# Fitting a nanobody to an FMN-binding regulator

A leucine set between two prolines lies at the heart of this site, with a short helix and a few charged residues nearby. The target is an FMN-binding negative transcriptional regulator from Mesorhizobium, possibly just one domain of it, and the binder is a nanobody. All structures, and all verdicts on whether binding rises, falls or holds, come from computation rather than measurement.

Target sequence: MYTKPEFAPLSRDEVFGLIEAAAFATVVTAGPQGLVVSHLPFVLDRDRGPNGTLVSHLARANPHSALIAEGRETVAIFHGPHGYISPSWYPRNPVRDSAPTWNFAVVHCHGLPLPLDDRATARHLLQLVDVLEKDRDDRWRMRELGPGGMERRIPHIIGFDMPIGQIQDGAG

Starting nanobody: QVQLVESGGGLVQAEGSLRLSCLVSGDLFSEGDLGWYRQAPGKQREFVARIMRDGGTWYADSVRGRFTISKDNSKKTLYLQMGSLQPEDTAVYYCRLMGYRSYWGQGTQVTVSS

Co-folded model of the target and the binder:
Amino acid sequence: MYTKPEFAPLSRDEVFGLIEAAAFATVVTAGPQGLVVSHLPFVLDRDRGPNGTLVSHLARANPHSALIAEGRETVAIFHGPHGYISPSWYPRNPVRDSAPTWNFAVVHCHGLPLPLDDRATARHLLQLVDVLEKDRDDRWRMRELGPGGMERRIPHIIGFDMPIGQIQDGAG
Amino acid sequence: QVQLVESGGGLVQAEGSLRLSCLVSGDLFSEGDLGWYRQAPGKQREFVARIMRDGGTWYADSVRGRFTISKDNSKKTLYLQMGSLQPEDTAVYYCRLMGYRSYWGQGTQVTVSS
Repeated sequence: MYTKPEFAPLSRDEVFGLIEAAAFATVVTAGPQGLVVSHLPFVLDRDRGPNGTLVSHLARANPHSALIAEGRETVAIFHGPHGYISPSWYPRNPVRDSAPTWNFAVVHCHGLPLPLDDRATARHLLQLVDVLEKDRDDRWRMRELGPGGMERRIPHIIGFDMPIGQIQDGAG
Repeated sequence: QVQLVESGGGLVQAEGSLRLSCLVSGDLFSEGDLGWYRQAPGKQREFVARIMRDGGTWYADSVRGRFTISKDNSKKTLYLQMGSLQPEDTAVYYCRLMGYRSYWGQGTQVTVSS
């Protein structure tokens, strides 16, 4: 990933904060017939491994699931806030000779996805709901699916860990 | 430091069987998933089978029902039992440890004659 030299890299806490605030990532894996892309929610476990571990799931019917099971290198891309900056907004440059730019922050997490068994996938789903519902007054809980609700859904999904092997970050 | 050493390759006739072994040195044997991959001449390396940290398994469609992946934690050894071998199974077979880093063995040749 290219970043301009004048921008300092994010600290580890800023990287982790961006991942957690975004929670949702573009996931890219190279397959035999080209790149396969999915958009998935993630939970970050900051304490597993030297760079943390991402946890997610996807439908087994998604062709991306086979690439996950095959141990293919994968990148998860988390976007922070961004915005266009018009050269017309610079009051100290009346000749308007600066090019337009974007303010942005982005984190790329590279790793090898490790599939989870059904029990670990269920634990991830509970954790994901807890994270996503934590700020709501009338929180939805997984048990509201009724008896056997989780068990009926697990066969159709595959959970995975992705220990983060390399982090690339940039801010503009 | 982690090293993976494959053994058990060789020449076998079609419909035959072969068992590959992969000895994993170092302390990382149980910390990741283990897998077998293969590369035929002039082709890209392809996935064969994976055994997860908890013992669950995944197979490529081309080998499902014919190959069995397993491991022995006490011997730090990964296995691939290959049955009903066909000429298209001819390849160099590699073992792999998948965790925070990926480690590969040097490979063992399997040749299936008709």

Numbering runs sequentially along each chain, not by an antibody scheme. That central leucine is the target's Leu114, contacted by the binder's Asp33 and Arg53. Every substitution is in the binder, and each design is built on and compared with the best design so far.

## 1. What does arginine do at position 99?

G99R puts a long, positive side chain into CDR3, where Gly99 only grazes the target's Leu112.

Prediction: Computed binding goes down, and the starting design stays. Arg99 also just brushes Leu112, so it probably adds bulk and charge without finding a partner.

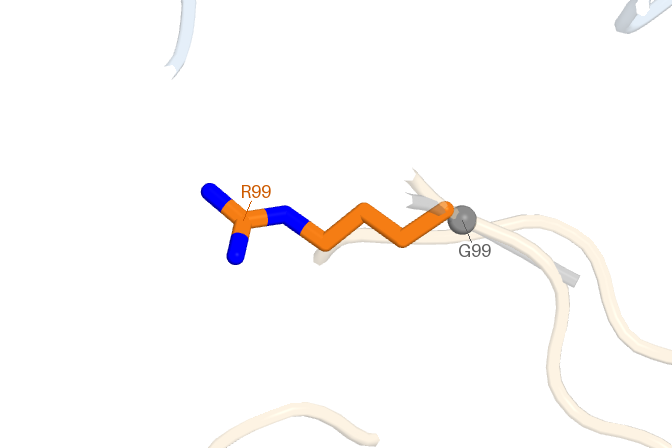
G99R, with no target residue near enough to draw; close-ups show old side chains in gray, new ones in orange and any target residues in blue. Throughout, dashed lines are the polar contacts of just the one model drawn; only those that persist from model to model count as bonds in the text.

## 2. Can arginine move within CDR2?

R50Y comes with M52R. The binder's Arg50 hydrogen-bonds to the backbone of the target's Ile68 and Ala69 and rests on Pro115, while Met52 lies against the target's Pro115 and Leu116.

Prediction: This is a far poorer predicted binder and is dropped. No reliable bound arrangement emerges. Losing arginine's hydrogen bonds could be responsible, as could placing a charge against a nonpolar patch.

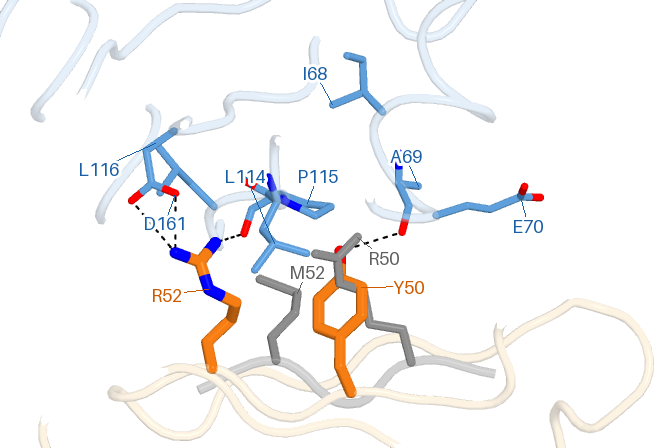
R50Y and M52R beside the target's Ile68, Ala69, Pro115 and Leu116.

## 3. What if the CDR3 tyrosine shifts one place?

G99Y and Y100A are made together. Gly99 skims the target's Leu112, and Tyr100 leans on the target's Pro50.

Prediction: The pair is predicted to improve binding, and this becomes the best design so far. Both Tyr99 and Ala100 now pack against the target's Pro163. Aromatic rings often sit well on proline, a plausible source of the gain, though this design cannot divide the credit.

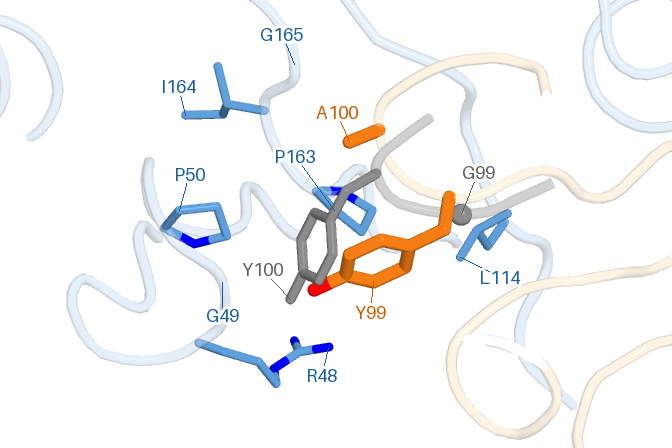
G99Y and Y100A near the target's Pro50, Leu114 and Pro163.

## 4. How do glutamates fare at positions 33 and 50?

D33E lengthens the CDR1 residue touching the target's Leu114, and R50E reverses a charge. Arg50 at this point bonds to the target's backbone at Pro113 as well as Ile68 and Ala69.

Prediction: Computed binding drops sharply, and neither substitution is kept. The complex cannot be modelled with confidence. Glutamate cannot donate hydrogen bonds to backbone oxygens as arginine does, a likely problem, although Glu33 may contribute.

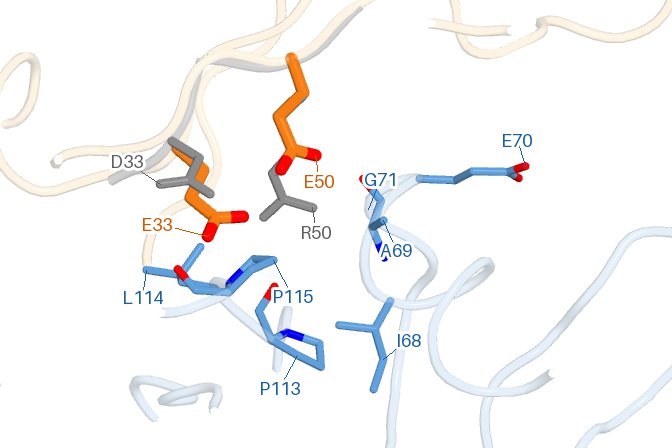
D33E and R50E, laid onto the earlier design's pose, by the target's Ile68, Ala69, Pro113 and Leu114.

## 5. What about valine at position 99?

Y99V swaps the ring lying on the target's Pro163 for a short, branched side chain.

Prediction: The substitution is predicted to impair binding severely, so Tyr99 stays. Val99 manages only a glancing touch on the target's Leu112, and Ala100 loses Pro163 too. The binder's Arg53 no longer sits close to the target's like-charged Arg48, but that does not compensate. Tyrosine seems to hold this end of CDR3 against the target.

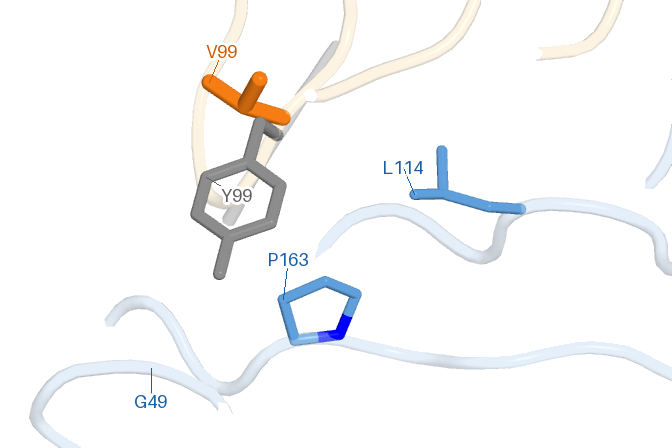
Y99V near the target's Gly49, Leu114 and Pro163.

## 6. What does a longer side chain do at position 100?

A100R replaces the small alanine that rests on the target's Pro163.

Prediction: The result is a poorer predicted binder, and Ala100 remains. Arg100 touches more of the target, reaching Pro50, Pro163, Ile164 and Gly165. None offers a negative side chain, so the cost of confining an unpaired charge may outweigh the extra packing.

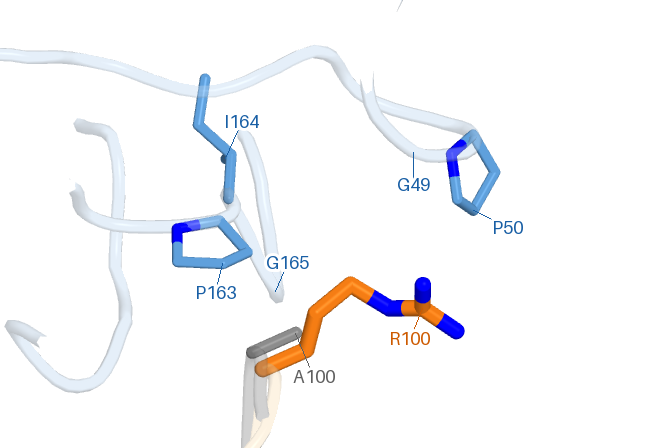
A100R among the target's Pro50, Pro163, Ile164 and Gly165.

## 7. How does isoleucine compare with tryptophan at position 58?

W58I shrinks a CDR2 side chain that contacts the target's Ala69 and Ile158.

Prediction: Computed binding goes up, and Ile58 joins Tyr99 and Ala100 in the best design so far. It keeps Ala69 and gives up Ile158. The contacts alone do not explain the gain; perhaps a compact side chain fits more comfortably against the helix.

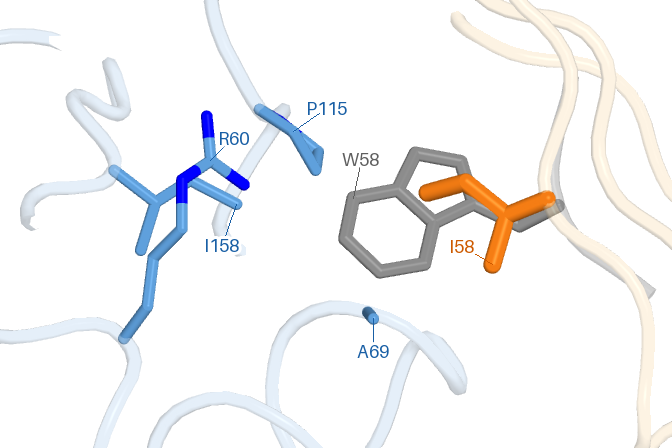
W58I with the target's Arg60, Ala69, Pro115 and Ile158.

## 8. What do tryptophan at 50 and leucine at 100 bring?

R50W and A100L add hydrophobic bulk. Arg50 bonds to the target's backbone at Ile68, Ala69 and Pro113, and Ala100 touches its Pro163.

Prediction: Computed binding falls steeply, and the pair is discarded. The binder has no dependable placement. A rigid indole is unlikely to reproduce arginine's spread of hydrogen bonds, but the effect of Leu100 cannot be separated out.

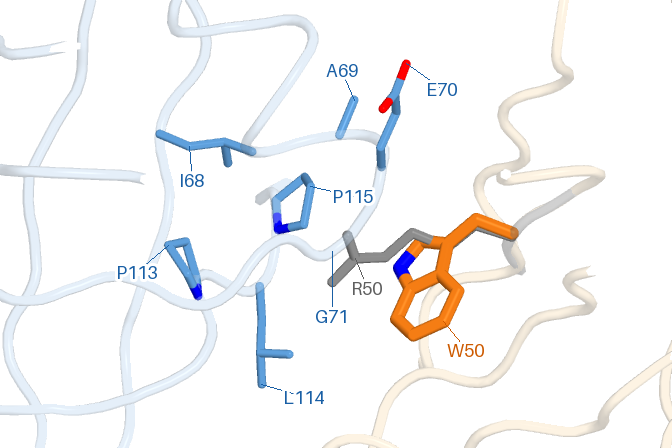
R50W, laid onto the earlier design's pose, near the target's Ile68, Ala69, Pro113 and Pro115.

## 9. Can leucine stand in for methionine at position 52?

M52L changes the shape of the nonpolar residue covering the target's Pro115 and Leu116.

Prediction: Computed binding is about the same, and Met52 is retained. Leu52 keeps Pro115 but loses Leu116, while the binder's Arg53 gains a hydrogen bond to the backbone of the target's Leu114. These shifts may roughly cancel.

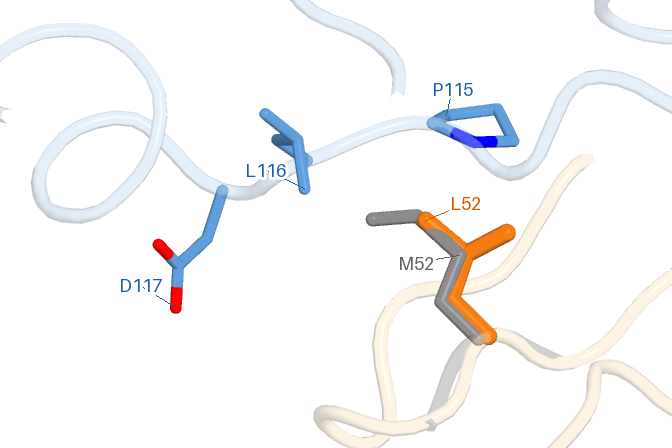
M52L beside the target's Pro115, Leu116 and Asp117.

## 10. What happens with valine at position 50?

R50V, made alone, replaces the side chain that bonds to the target's Ile68, Ala69 and Pro113 and lies on Pro115.

Prediction: This design is a much poorer predicted binder, so Arg50 stays. No convincing complex is found, and this time a single substitution is responsible. Valine lacks both reach and side-chain hydrogen-bond donors, which suggests that arginine anchors the binder by bridging the helix and the proline-rich stretch.

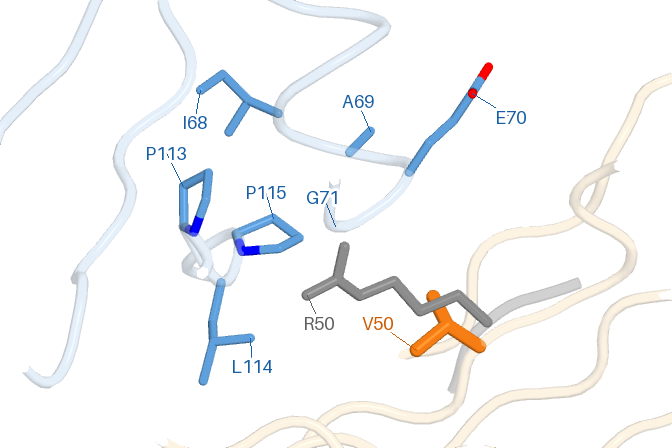
R50V with the target's Ile68, Ala69, Pro113 and Pro115.

## 11. Does the charge at position 31 matter?

E31M makes a CDR1 residue neutral and nonpolar. Glu31 has only marginal contact with the target's Leu114.

Prediction: Computed binding is essentially unchanged, and Glu31 stays. Met31 is just as distant from Leu114, so the position probably lies too far out for this swap to count.

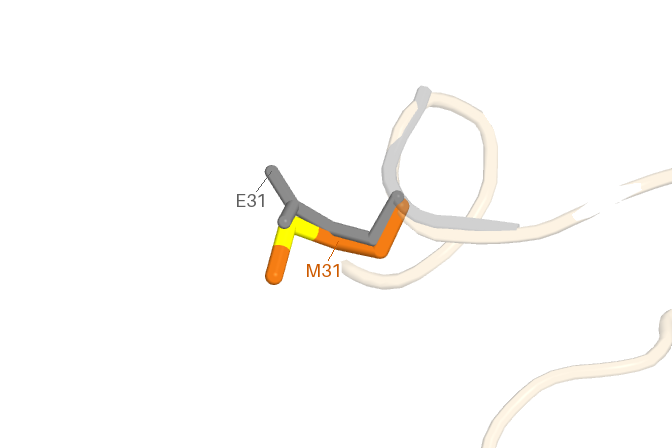
E31M, with no target residue close enough to be drawn.

## 12. How does tyrosine fare at position 58?

I58Y puts an aromatic ring where isoleucine meets the target's Ala69.

Prediction: The substitution is predicted to impair binding greatly, and Ile58 is kept. Tyr58 touches the target's Pro115 as well as Ala69, so lost contact is not the explanation. Both rings tried here trail isoleucine, hinting at a preference for a compact aliphatic shape, though the size of this drop is unexplained.

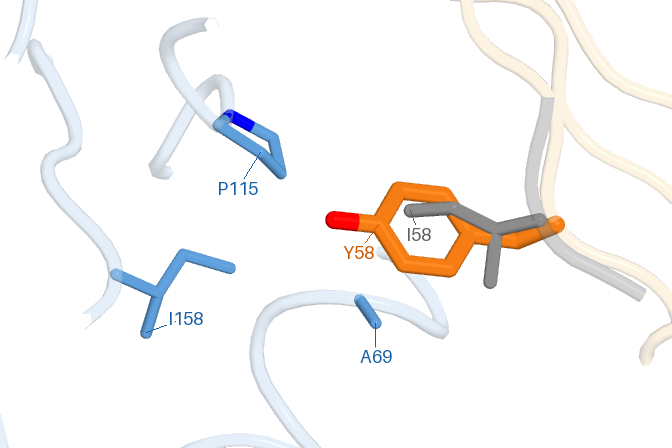
I58Y near the target's Ala69, Pro115 and Ile158.

## 13. What do larger CDR3 side chains do?

Y99W is paired with S102R. Tyr99 sits on the target's Pro163, and Ser102 scarcely reaches its Leu112.

Prediction: Computed binding goes down a long way, and both substitutions are left behind. The modelled placement is too uncertain to read contacts from. Tryptophan may be too broad for the space, or Arg102 may disturb the loop.

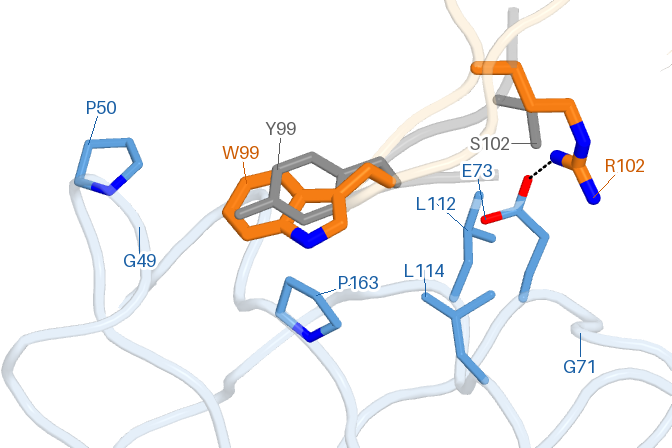
Y99W and S102R near the target's Pro50, Glu73, Leu112 and Pro163.

## 14. What about tyrosine at 50 with phenylalanine at 99?

R50Y replaces the arginine bonded to the target's Ile68, Ala69 and Pro113. Y99F removes the hydroxyl from the ring on the target's Pro163.

Prediction: The pair makes a far poorer predicted binder and is not carried forward. No trustworthy complex results. Losing Arg50 could account for that alone, so the value of the Tyr99 hydroxyl remains unknown.

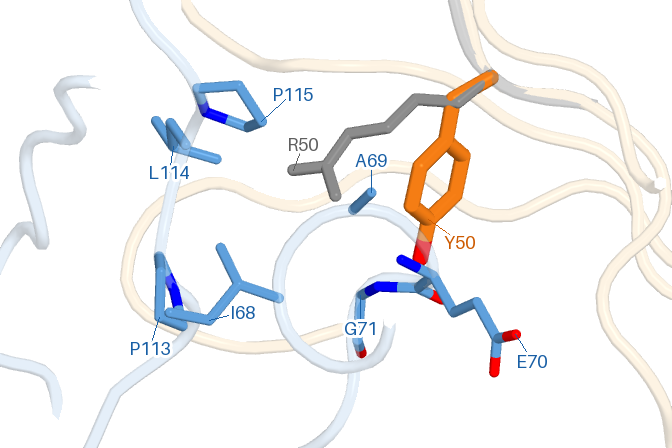
R50Y, laid onto the earlier design's pose, by the target's Ile68, Ala69, Pro113 and Pro115.

## 15. How does a CDR1 proline combine with tyrosine at 50?

G32P accompanies R50Y. Gly32 lightly brushes the target's Leu114, while Arg50 makes its backbone hydrogen bonds and packs on the target's Pro115.

Prediction: Together they are predicted to impair binding heavily, and the best design so far stands. The binding geometry is again uncertain. Proline may strain the loop, but the missing arginine is the likelier cause, since every design without it fares similarly.

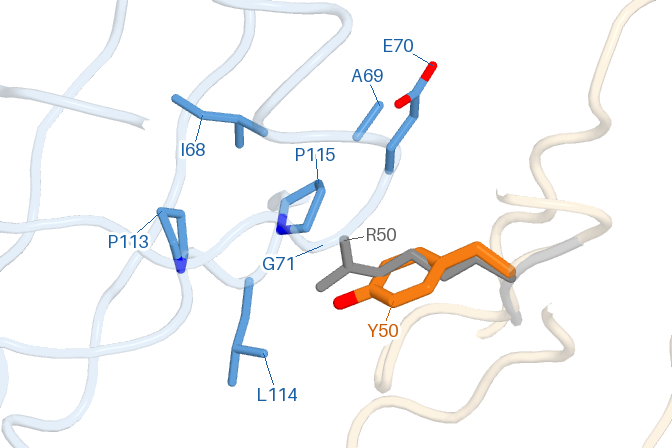
R50Y, laid onto the earlier design's pose, with the target's Ile68, Ala69, Leu114 and Pro115.

## What this target wants

The best design overall is design 7, carrying W58I, G99Y and Y100A. It is a far better predicted binder than the starting nanobody, and its interface is modelled with confidence.

Final nanobody: QVQLVESGGGLVQAEGSLRLSCLVSGDLFSEGDLGWYRQAPGKQREFVARIMRDGGTIYADSVRGRFTISKDNSKKTLYLQMGSLQPEDTAVYYCRLMYARSYWGQGTQVTVSS

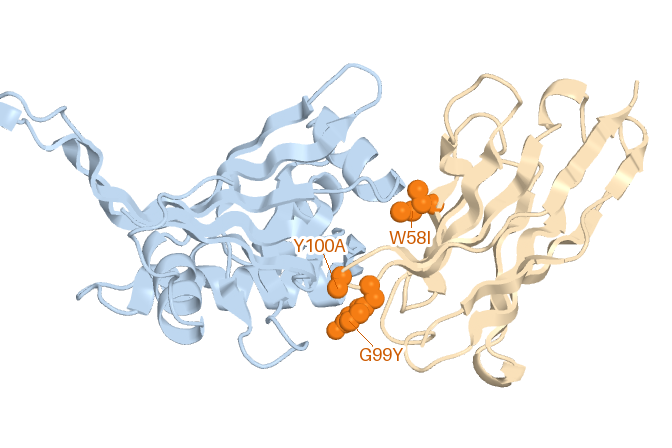
The final complex, with the target in pale blue, the binder in pale orange and side chains that differ from the start as orange spheres.

The predictions favor arginine at binder position 50, hydrogen-bonding to the target's backbone at Ile68, Ala69 and Pro113. They also favor tyrosine at 99 with a small alanine at 100 against the target's Pro163, and a compact isoleucine at 58 against its Ala69. At 52, methionine and leucine serve about equally over the target's Pro115.

Other modelled contacts are never tested by substitution. The binder's Tyr37 and Arg96 bond to the target's backbone at Glu70 and Gly71, respectively, and its Arg53 forms a salt bridge with the target's Asp161. The binder's Phe47 packs on the target's Glu70, and Met98 on Leu112.

The predictions argue against replacing Arg50, against valine at 99, against arginine at 99 or 100, and against tyrosine or tryptophan at 58. On this surface, a side chain that touches more of the target does not necessarily make a better predicted binder.